# Editing an antibody Fv against a Sigma-70-like protein

A leucine at the end of a helix, flanked by a lysine and a glutamate, is the landmark of this site on a Sigma-70-like protein. Several heavy-chain side chains of the starting antibody Fv gather around it, while the light chain reaches the following loop and a second, acidic helix.

Target sequence: MSLPANHLQETAQWANQTFELRISDQVSYEVLREQLAERLKQIISKDFQQFVFLLYRIDVSEKKVQQIIQDAAKLEIEPYQAIAGLIIERQLQKIASRASFRQQQPDDDEEKW

Starting Fv: VH: EVQLVESGGGLVQPGGSLRLSCAASGFTFSIYGMSWVRQAPGKGLEWVATISTYGGSTYYLDSVKGRFTISRDSSKNTLYLQMNSLRAEDTAVYYCAPEASGSLAYWGQGTLVTVSS VL: DIQMTQSPSSLSASVGDRVTITCKASQNIYNVLAWYQQKPGKAPKTLIYLASLRKTGVPSRFSGSGSGTDFTLTISSLQPEDFATYFCLQSSSSTYTFGQGTKVEIK

The predicted pose of the binder on its target:
């Protein structure tokens, strides 16, 4: 599945606004993910309940986040990069869904995420 | 306990094909990117391919593009590498690893692929 | 592709020595660099991720530093079990690149 370059740029812009980041919208997916991870560490450390509300608002599964936290102990690493990946992938899905819906094909009116 | 078990290696002639498998357990397979890394005998490590989580975006070392295909089956917790048009320089031990936090977090023991006449 | 230049390619050291290994990236990779240890006949093991974070269980004598293009792995007091080959990895882009490796041998 391809990732159009403007979808990544839009996601970086969204992440800057949503998480108060200051990164170029020209960075790679991997850099975006790692920079978001550093920000998430700060957010989670200061106010975990606000982070949970944010997950709900941005349509990211709290269950998947909890699974990532459990796995991080087993993988012997911090969980924040994987959480950031989940957030970015969800936002990319939303952007792709909006683009597909705007261009609507005759047979795809009911396609869902 | 995290486990990664590679299999499917063997001896094959140039131009032949092999499919490698990597059975994973001990973590939630579907939420991590997965990579193949190879090491020719007596040589360093070389990244071969990565498959991302959602969407299944795939990325390849230039020298294997068009010949190798990385794929995954999350219902079986298994990563695959289909290797076609094999060349002598593809001879290596092939490792699989989950990608987490900017690193390859755990490594299997590897499976040997030997390409020779 | 991002090139990773690792140096030295080999070194000889005694138990208790301070050992420094460097990796230089051909472009900014931020902090998205990891260090691996590999002993003969074994799979690599992760030591350091995100340039400076030790994986759980890695001894404190291992430390990583750097950002941008210049990165260093330091072993503050070399132990007998540390004689191995060390590799860096950048994963800041969709294609990943290892350094060529540094073999640390007993003097």
């Amino acid at each position: 599945m391809s990732l159009p370059a403007n979808h990544l740029q839009e996601t970086a812009q969204w992440a800057n606004q949503t998480f108060e980041l200051r990164i170029s919208d020209q960075v790679s997916y991997e850099v975006l993910r790692e920079q978001l991870a550093e920000r998430l560490k700060q957010i989670i450390s200061k106010d975990f309940q606000q982070f949970v509300f944010l997950l709900y608002r941005i349509d990211v599964s709290e269950k998947k986040v909890q699974q990532i936290i459990q796995d991080a102990a087993k993988l012997e690493i911090e969980p924040y990069q994987a959480i950031a990946g989940l957030i970015i992938e969800r936002q990319l899905q939303k952007i792709a869904s909006r683009a597909s819906f705007r261009q609507q094909q005759p047979d795809d009116d009911e396609e869902k995420w | 306990e995290v486990q990664l078990v590679e299999s499917g290696g063997g001896l094959v002639q140039p131009g032949g094909s092999l499919r490698l498998s990597c059975a994973a357990s001990g973590f939630t397979f579907s939420i991590y990117g997965m990579s193949w890394v190879r090491q020719a005998p007596g040589k360093g490590l070389e990244w071969v391919a990565t498959i991302s989580t959602y969407g299944g975006s795939t990325y390849y070392l230039d020298s294997v593009k068009g010949r190798f295909t990385i794929s995954r089956d999350s219902s079986k917790n298994t990563l695959y590498l289909q290797m076609n048009s094999l060349r002598a320089e593809d001879t290596a031990v092939y490792y699989c690893a989950p990608e987490a936090s900017g690193s390859l977090a755990y490594w299997g023991q590897g499976t040997l692929v030997t390409v020779s006449s | 592709d991002i090139q990773m230049t690792q140096s030295p390619s080999s070194l000889s050291a005694s138990v208790g020595d301070r050992v420094t290994i460097t990796c230089k990236a051909s472009q900014n990779i931020y902090n998205v660099l990891a260090w691996y240890q590999q002993k003969p006949g074994k799979a690599p093991k992760t030591l350091i991720y995100l340039a400076s974070l030790r994986k759980t269980g890695v001894p404190s004598r291992f430390s990583g530093s750097g950002s941008g293009t210049d990165f260093t792995l330091t072993i503050s007091s070399l132990q007998p079990e540390d004689f191995a080959t060390y590799f860096c990895l950048q994963s800041s882009s969709s294609t990943y690149t290892f350094g060529q490796g540094t073999k640390v041998e007993i003097k």

All structures and binding changes here come from computation, and none has been measured. Numbering runs sequentially along each chain. Antibody residues are marked heavy or light, and unmarked residues are the target's. Each candidate is built on the running best, initially the starting Fv, and compared with it.

## Light N31->K

Light N31, in CDR-L1, only grazes E34, Q35 and E38. With lysine there, predicted affinity is essentially unchanged, and the edit is not kept. The lysine forms salt bridges with E34 and E38, and heavy Y32 gains a hydrogen bond to D71, but light L50 loses its packing on E34. Exposed ion pairs may barely repay the cost of shedding water.

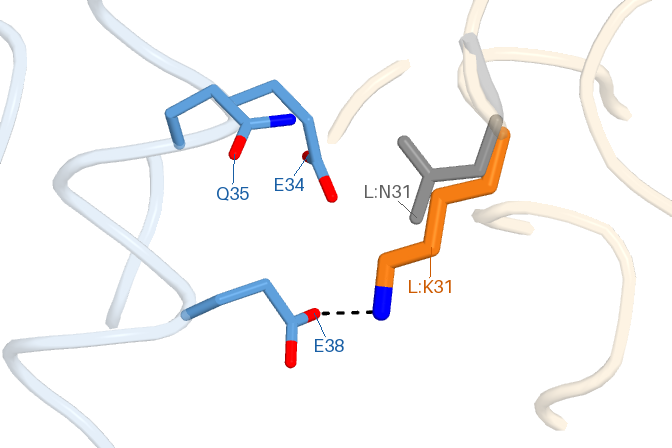
Light N31->K beside E34, Q35 and E38, with the old side chain gray, the new one orange and target residues blue. Only one of the repeated predictions is pictured each time, with dashes for its possible hydrogen bonds; the description keeps to bonds found in a majority of the models.

## Heavy Y106->D, light K55->W, light S91->I

Heavy Y106 in CDR-H3 packs on the landmark leucine, L75. Light K55 in CDR-L2 lies against E76, and light S91 in CDR-L3 brushes E30. Computed binding goes down sharply. The candidate has no reliable pose, so its contacts cannot be read. Putting a carboxylate beside a leucine and removing a positive charge beside a glutamate are both plausible costs.

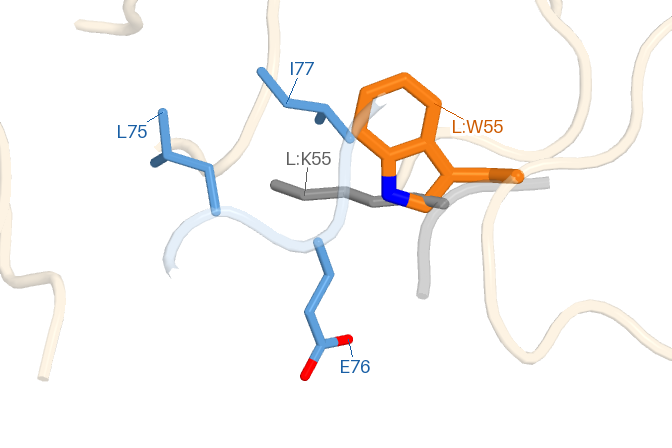
Light K55->W, shown with L75, E76 and I77.

## Heavy T28->K, heavy E99->W, light N31->H

Heavy T28 in CDR-H1 hydrogen-bonds to Q67 and D71, heavy E99 in CDR-H3 pairs with R33, and light N31 skims the acidic helix. The result is a large predicted loss, with no trustworthy placement. Giving up both the threonine hydroxyl and the salt bridge may be responsible, though the edits cannot be separated.

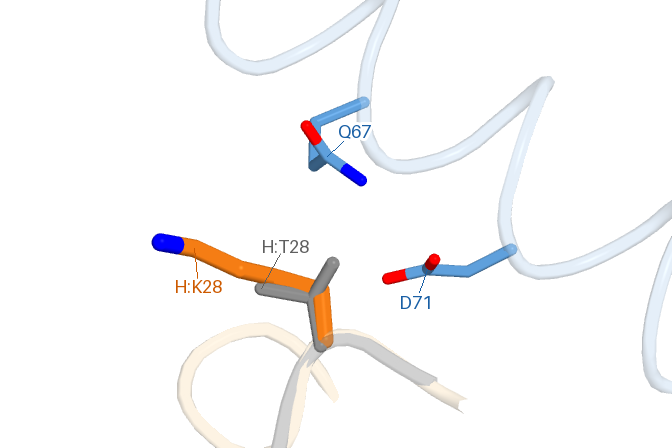
Heavy T28->K near Q67 and D71.

## Heavy Y54->W, heavy G55->V, heavy Y106->W

In CDR-H2, heavy Y54 rests on E89 and Q93, while heavy G55 makes no lasting contact. Heavy Y106 covers L75. The calculation disfavors this set and leaves the pose uncertain. Every replacement is bulkier, so crowding is one possibility.

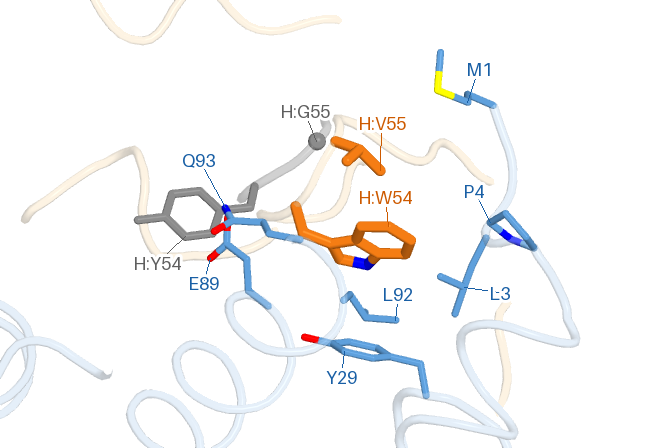
Heavy Y54->W and G55->V among target residues including Y29, E89, L92 and Q93.

## Heavy G55->R, heavy A100->F, heavy S101->N

Heavy G55 is free of the target, and heavy A100 in CDR-H3 just reaches I77 and Q81. Heavy S101 hydrogen-bonds to the E78 backbone and, through its own backbone, to Q81. Predicted affinity falls. Without a dependable pose the cause stays open, but asparagine may not reproduce the serine's short hydrogen bond.

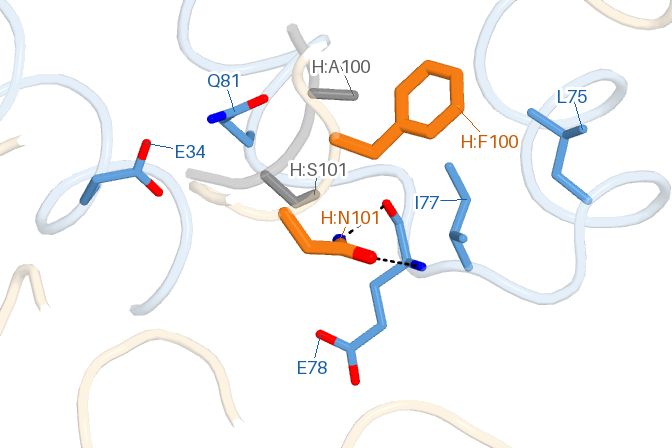
Heavy S101->N and A100->F with L75, I77, E78 and Q81.

## Heavy Y59->R, heavy S101->H, light Y30->S

Heavy Y59 in CDR-H2 has no stable contact, heavy S101 holds the E78 backbone, and light Y30 in CDR-L1 packs on V31. Computed binding goes down, and the complex is poorly defined. Histidine may be too large for the serine's position, and a serine at light 30 would offer V31 little surface.

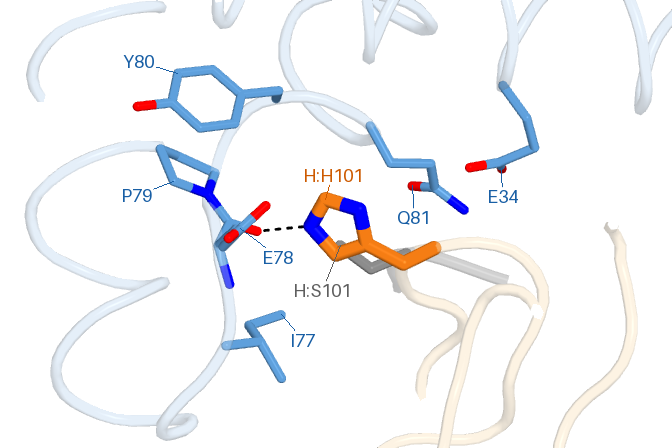
Heavy S101->H beside E78, P79, Y80 and Q81.

## Heavy Y32->G, heavy Y54->F, light Y30->H

Heavy Y32 in CDR-H1 lies across D71 and L75, heavy Y54 meets E89 and Q93, and light Y30 meets V31. Replacing these tyrosines is strongly disfavored by the calculation. No firm pose emerges. Glycine is a natural suspect, since it removes a whole ring near the center of the site.

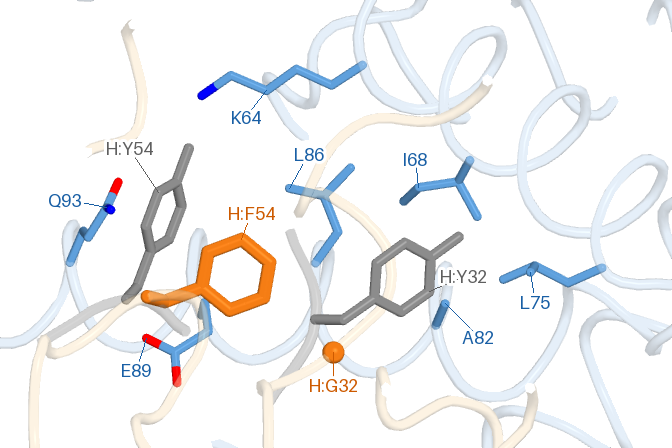
Heavy Y54->F and Y32->G with target residues including I68, L75, E89 and Q93.

## Heavy S57->A, light K55->H, light S94->D

Heavy S57 in CDR-H2 grazes M1, light K55 packs on E76, and light S94 in CDR-L3 grazes E30. Predicted affinity falls steeply, and the placement is unreliable. Electrostatics could contribute, as histidine is mostly neutral and aspartate adds negative charge near E30.

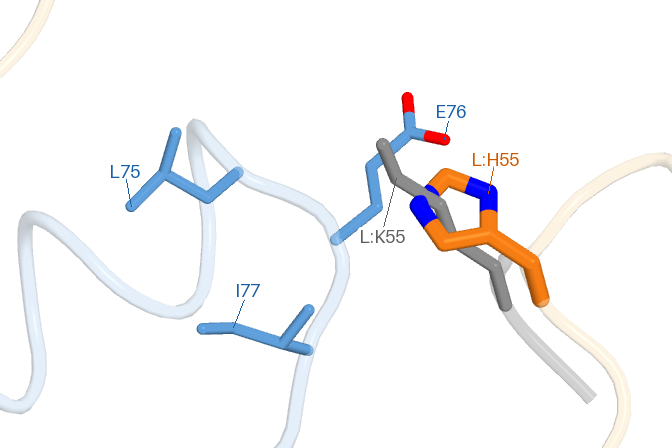
Light K55->H next to L75, E76 and I77.

## Heavy S101->L, light Y30->M, light S91->G

Heavy S101 bonds to E78 and Q81, light Y30 leans on V31, and light S91 hardly reaches E30. A large predicted loss follows, again without a settled pose. Leucine's side chain cannot hydrogen-bond to the E78 backbone, although the other edits may share the cost.

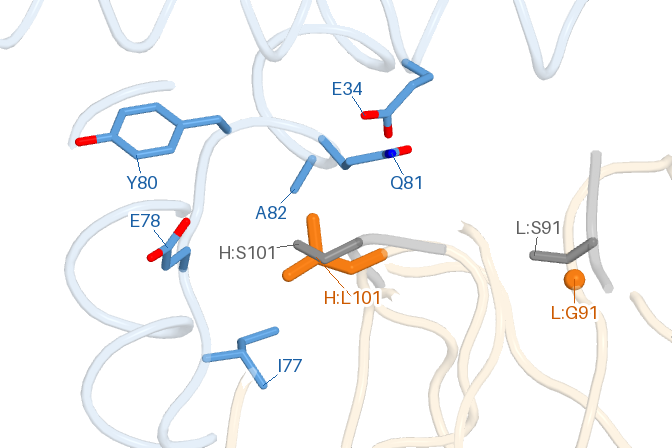
Heavy S101->L and light S91->G with E34, I77, E78 and Q81.

## Light V32->D

Light V32, in CDR-L1, packs on E34. With this edit alone, computed binding goes down. The pose is uncertain, but in the starting arrangement the aspartate would face E30 and E34, so repulsion is a reasonable inference for this background.

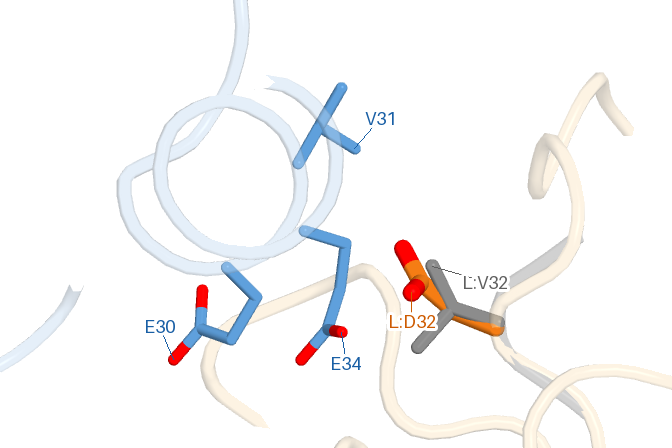
Light V32->D laid onto the earlier design's pose, near E30, V31 and E34.

## Heavy G55->M

Heavy G55 has no persistent partner on the target. Methionine leaves predicted affinity about level, and the starting Fv remains the running best. The new side chain finds no steady partner either, so this position seems to offer little. Elsewhere, the salt bridge between heavy E99 and R33 disappears with no evident cost.

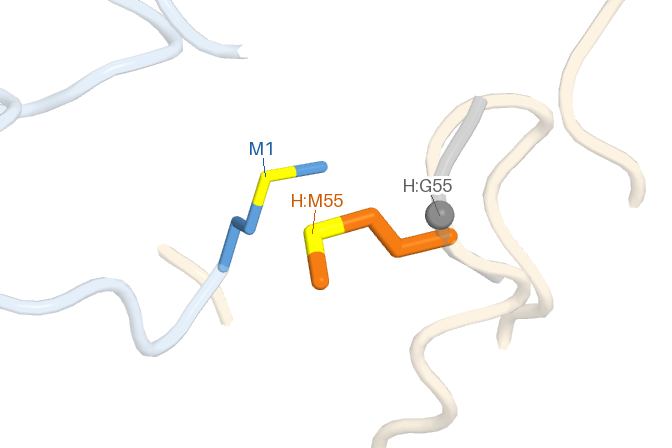
Heavy G55->M, shown with M1.

## Heavy I31->L

Heavy I31, in CDR-H1, packs on I68. Swapping it for its isomer brings a large predicted gain, and this candidate becomes the running best. Leucine still packs on I68, while heavy Y32 now reaches A82 and light T56 adds a hydrogen bond to the E76 backbone. Moving the branch away from the backbone may let the loop seat better, but these modest contact changes do not fully explain the size of the gain.

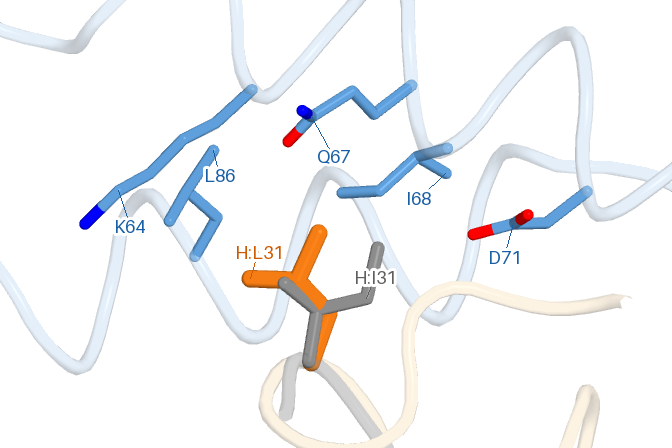
Heavy I31->L among K64, Q67, I68, D71 and L86.

## Heavy Y32->F, heavy Y54->L, heavy S57->P

In the running best, heavy Y32 packs on D71, L75 and A82. Heavy Y54 packs on L3, E89 and L92, and heavy S57 brushes M1 and S2. The calculation strongly disfavors the candidate.

Phenylalanine keeps the tyrosine's packing, whereas leucine at heavy 54 retains only E89 and proline merely skims M1. New hydrogen bonds from heavy T28 to Q67 and heavy T53 to E89 do not compensate. The smaller CDR-H2 footprint, a proline-constrained loop or the missing heavy Y32 hydroxyl could each matter.

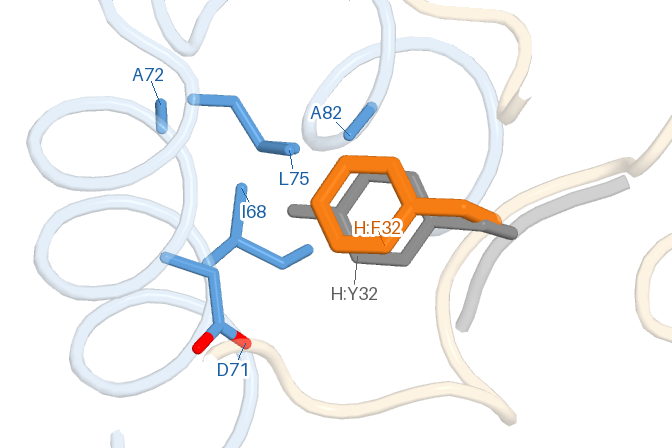
Heavy Y32->F against I68, D71, A72, L75 and A82.

## Heavy L31->P, heavy T53->N, heavy Y106->I

Heavy L31 sits on I68, heavy T53 in CDR-H2 grazes Y29 and E89, and heavy Y106 packs on L75. Predicted affinity falls.

Proline touches I68 and W113, and asparagine hydrogen-bonds to Y29 and R33, but isoleucine scarcely reaches L75. Heavy T28 loses a hydrogen bond to D71, heavy Y32 leaves D71 and picks up I77, and heavy S101 releases the E78 backbone. The new contacts seem a poor trade for these central ones.

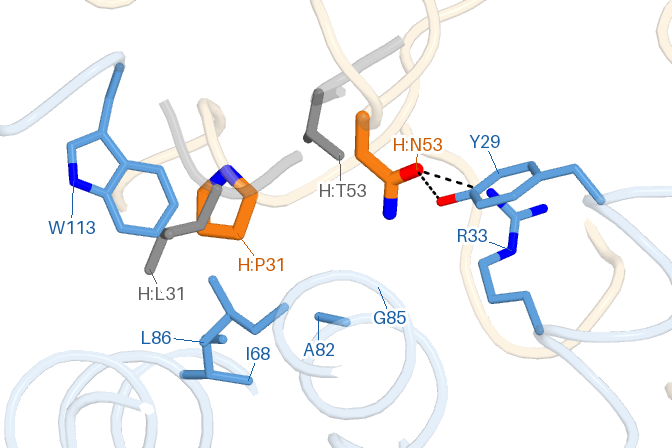
Heavy L31->P and T53->N with target residues including Y29, R33, I68 and W113.

## Heavy A100->F, heavy G102->E, light V32->D

Heavy A100 now packs on I77. Heavy G102, also in CDR-H3, makes a backbone hydrogen bond to E34, and light V32 packs on that glutamate. Computed binding goes up, and all three edits enter the running best.

The pose shifts. Phenylalanine settles among I68, A72, L75, I77, P79 and A82, a nonpolar hollow well suited to a ring. Heavy E102 forms a salt bridge with R33 and a hydrogen bond to Q81. Light D32 also pairs with R33, despite sitting close to E30. Heavy A105 gains L75 and light Y30 spreads onto S28 and E30, while heavy Y32 gives up L75 and A82 and heavy Y54 leaves L3.

Light V32->D was a predicted loss alone, as was heavy A100->F in other company. The shift may be what gives the aspartate a positive partner, but no single edit can take the credit.

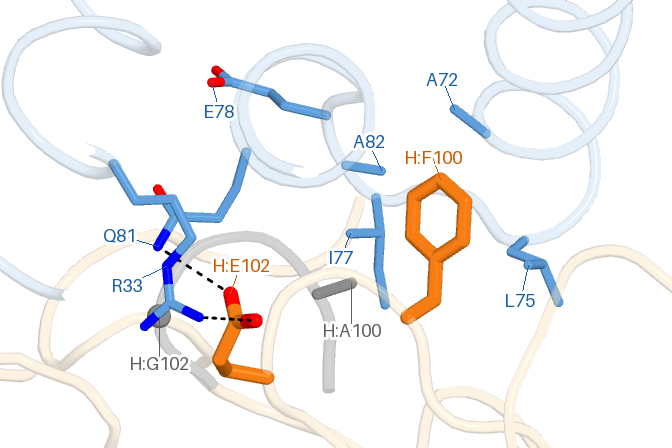
Heavy A100->F and G102->E with R33, A72, L75, I77, Q81 and A82.

## Light N31->H, light L53->K, light S91->T

Light N31 just reaches E34, light L53 in CDR-L2 just reaches E78, and light S91 now has no regular contact. The combination is favored by the calculation and is carried forward whole.

Histidine packs on E34 and hydrogen-bonds to it. Lysine forms a salt bridge with E78, though it also approaches the like charge of K41. Threonine finds no steady partner, and heavy Y32 gains packing on I68. The new polar pairings are the likeliest explanation. The same histidine appeared in an earlier large predicted loss, which may have reflected its companion edits or the different background.

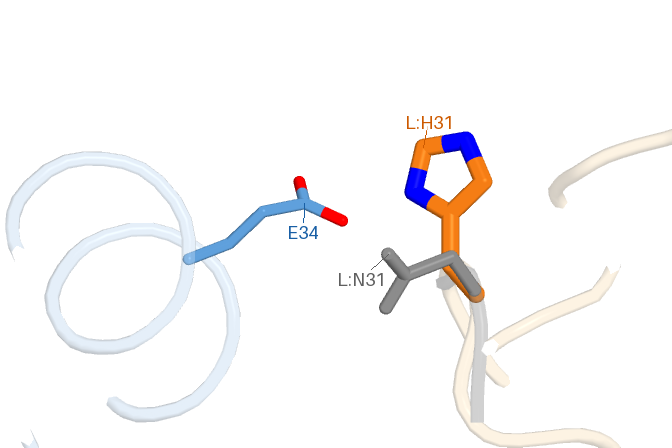
Light N31->H beside E34.

## Light Y30->W, light L50->P, light S92->I

Light Y30 covers S28, E30 and V31, light L50 in CDR-L2 packs on Q81, and light S92 in CDR-L3 brushes M1 and E30. Computed binding goes far down, so the running best stands. No credible pose is available to explain it, though proline could distort CDR-L2 and the larger side chains could crowd E30.

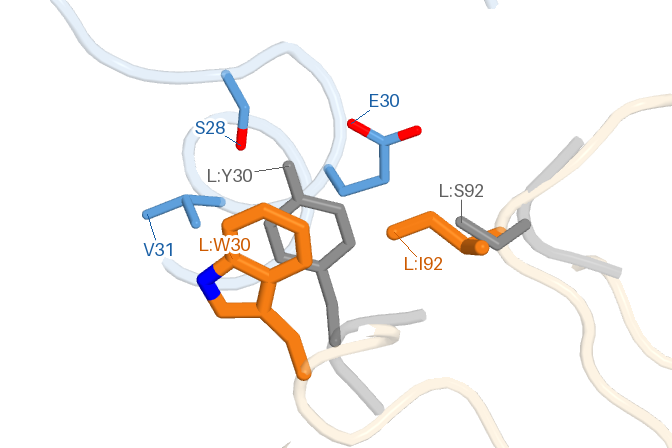
Light Y30->W and S92->I laid onto the earlier design's pose, near S28, E30 and V31.

## The resulting Fv

The overall best carries heavy I31->L, A100->F and G102->E, with light N31->H, V32->D, L53->K and S91->T. Its predicted affinity is far above the start's, and its interface is modelled with confidence.

Final Fv: VH: EVQLVESGGGLVQPGGSLRLSCAASGFTFSLYGMSWVRQAPGKGLEWVATISTYGGSTYYLDSVKGRFTISRDSSKNTLYLQMNSLRAEDTAVYYCAPEFSESLAYWGQGTLVTVSS VL: DIQMTQSPSSLSASVGDRVTITCKASQNIYHDLAWYQQKPGKAPKTLIYLASKRKTGVPSRFSGSGSGTDFTLTISSLQPEDFATYFCLQTSSSTYTFGQGTKVEIK

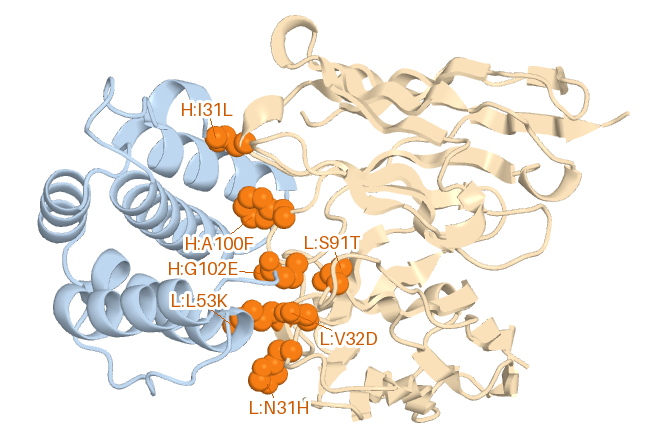
The whole final complex, with the target pale blue, the Fv pale orange and side chains that differ from the start as orange spheres.

## What this target wants

The predictions favor a nonpolar center, with phenylalanine at heavy 100 in the hollow between I68, L75, I77 and A82, and heavy V2 and A105 also covering L75. Along the adjoining helix, they favor leucine at heavy 31, which ends up against K64 and Q67. That is the only predicted gain traced to a single edit. Beside it, the hydroxyl-bearing heavy T28 and Y32 hydrogen-bond to D71.

The loop after L75 offers backbone hydrogen bonds, taken by the small heavy S101 and by light Y49 and T56. Around the rim, the favored chemistry is local: acids at heavy 102 and light 32 for R33, histidine at light 31 for E34, and lysines at light 53 and 55 for E78 and E76. Light Y30 supplies a ring over V31.

The calculation argues against enlarging heavy S101, replacing light K55 or the tyrosines at heavy 32, heavy 54, heavy 106 and light 30, and introducing proline into these loops. Those warnings rest on combined edits, often with uncertain poses. It also disfavors an acid facing the acidic helix without a positive partner, and an added salt bridge does not by itself guarantee a predicted gain.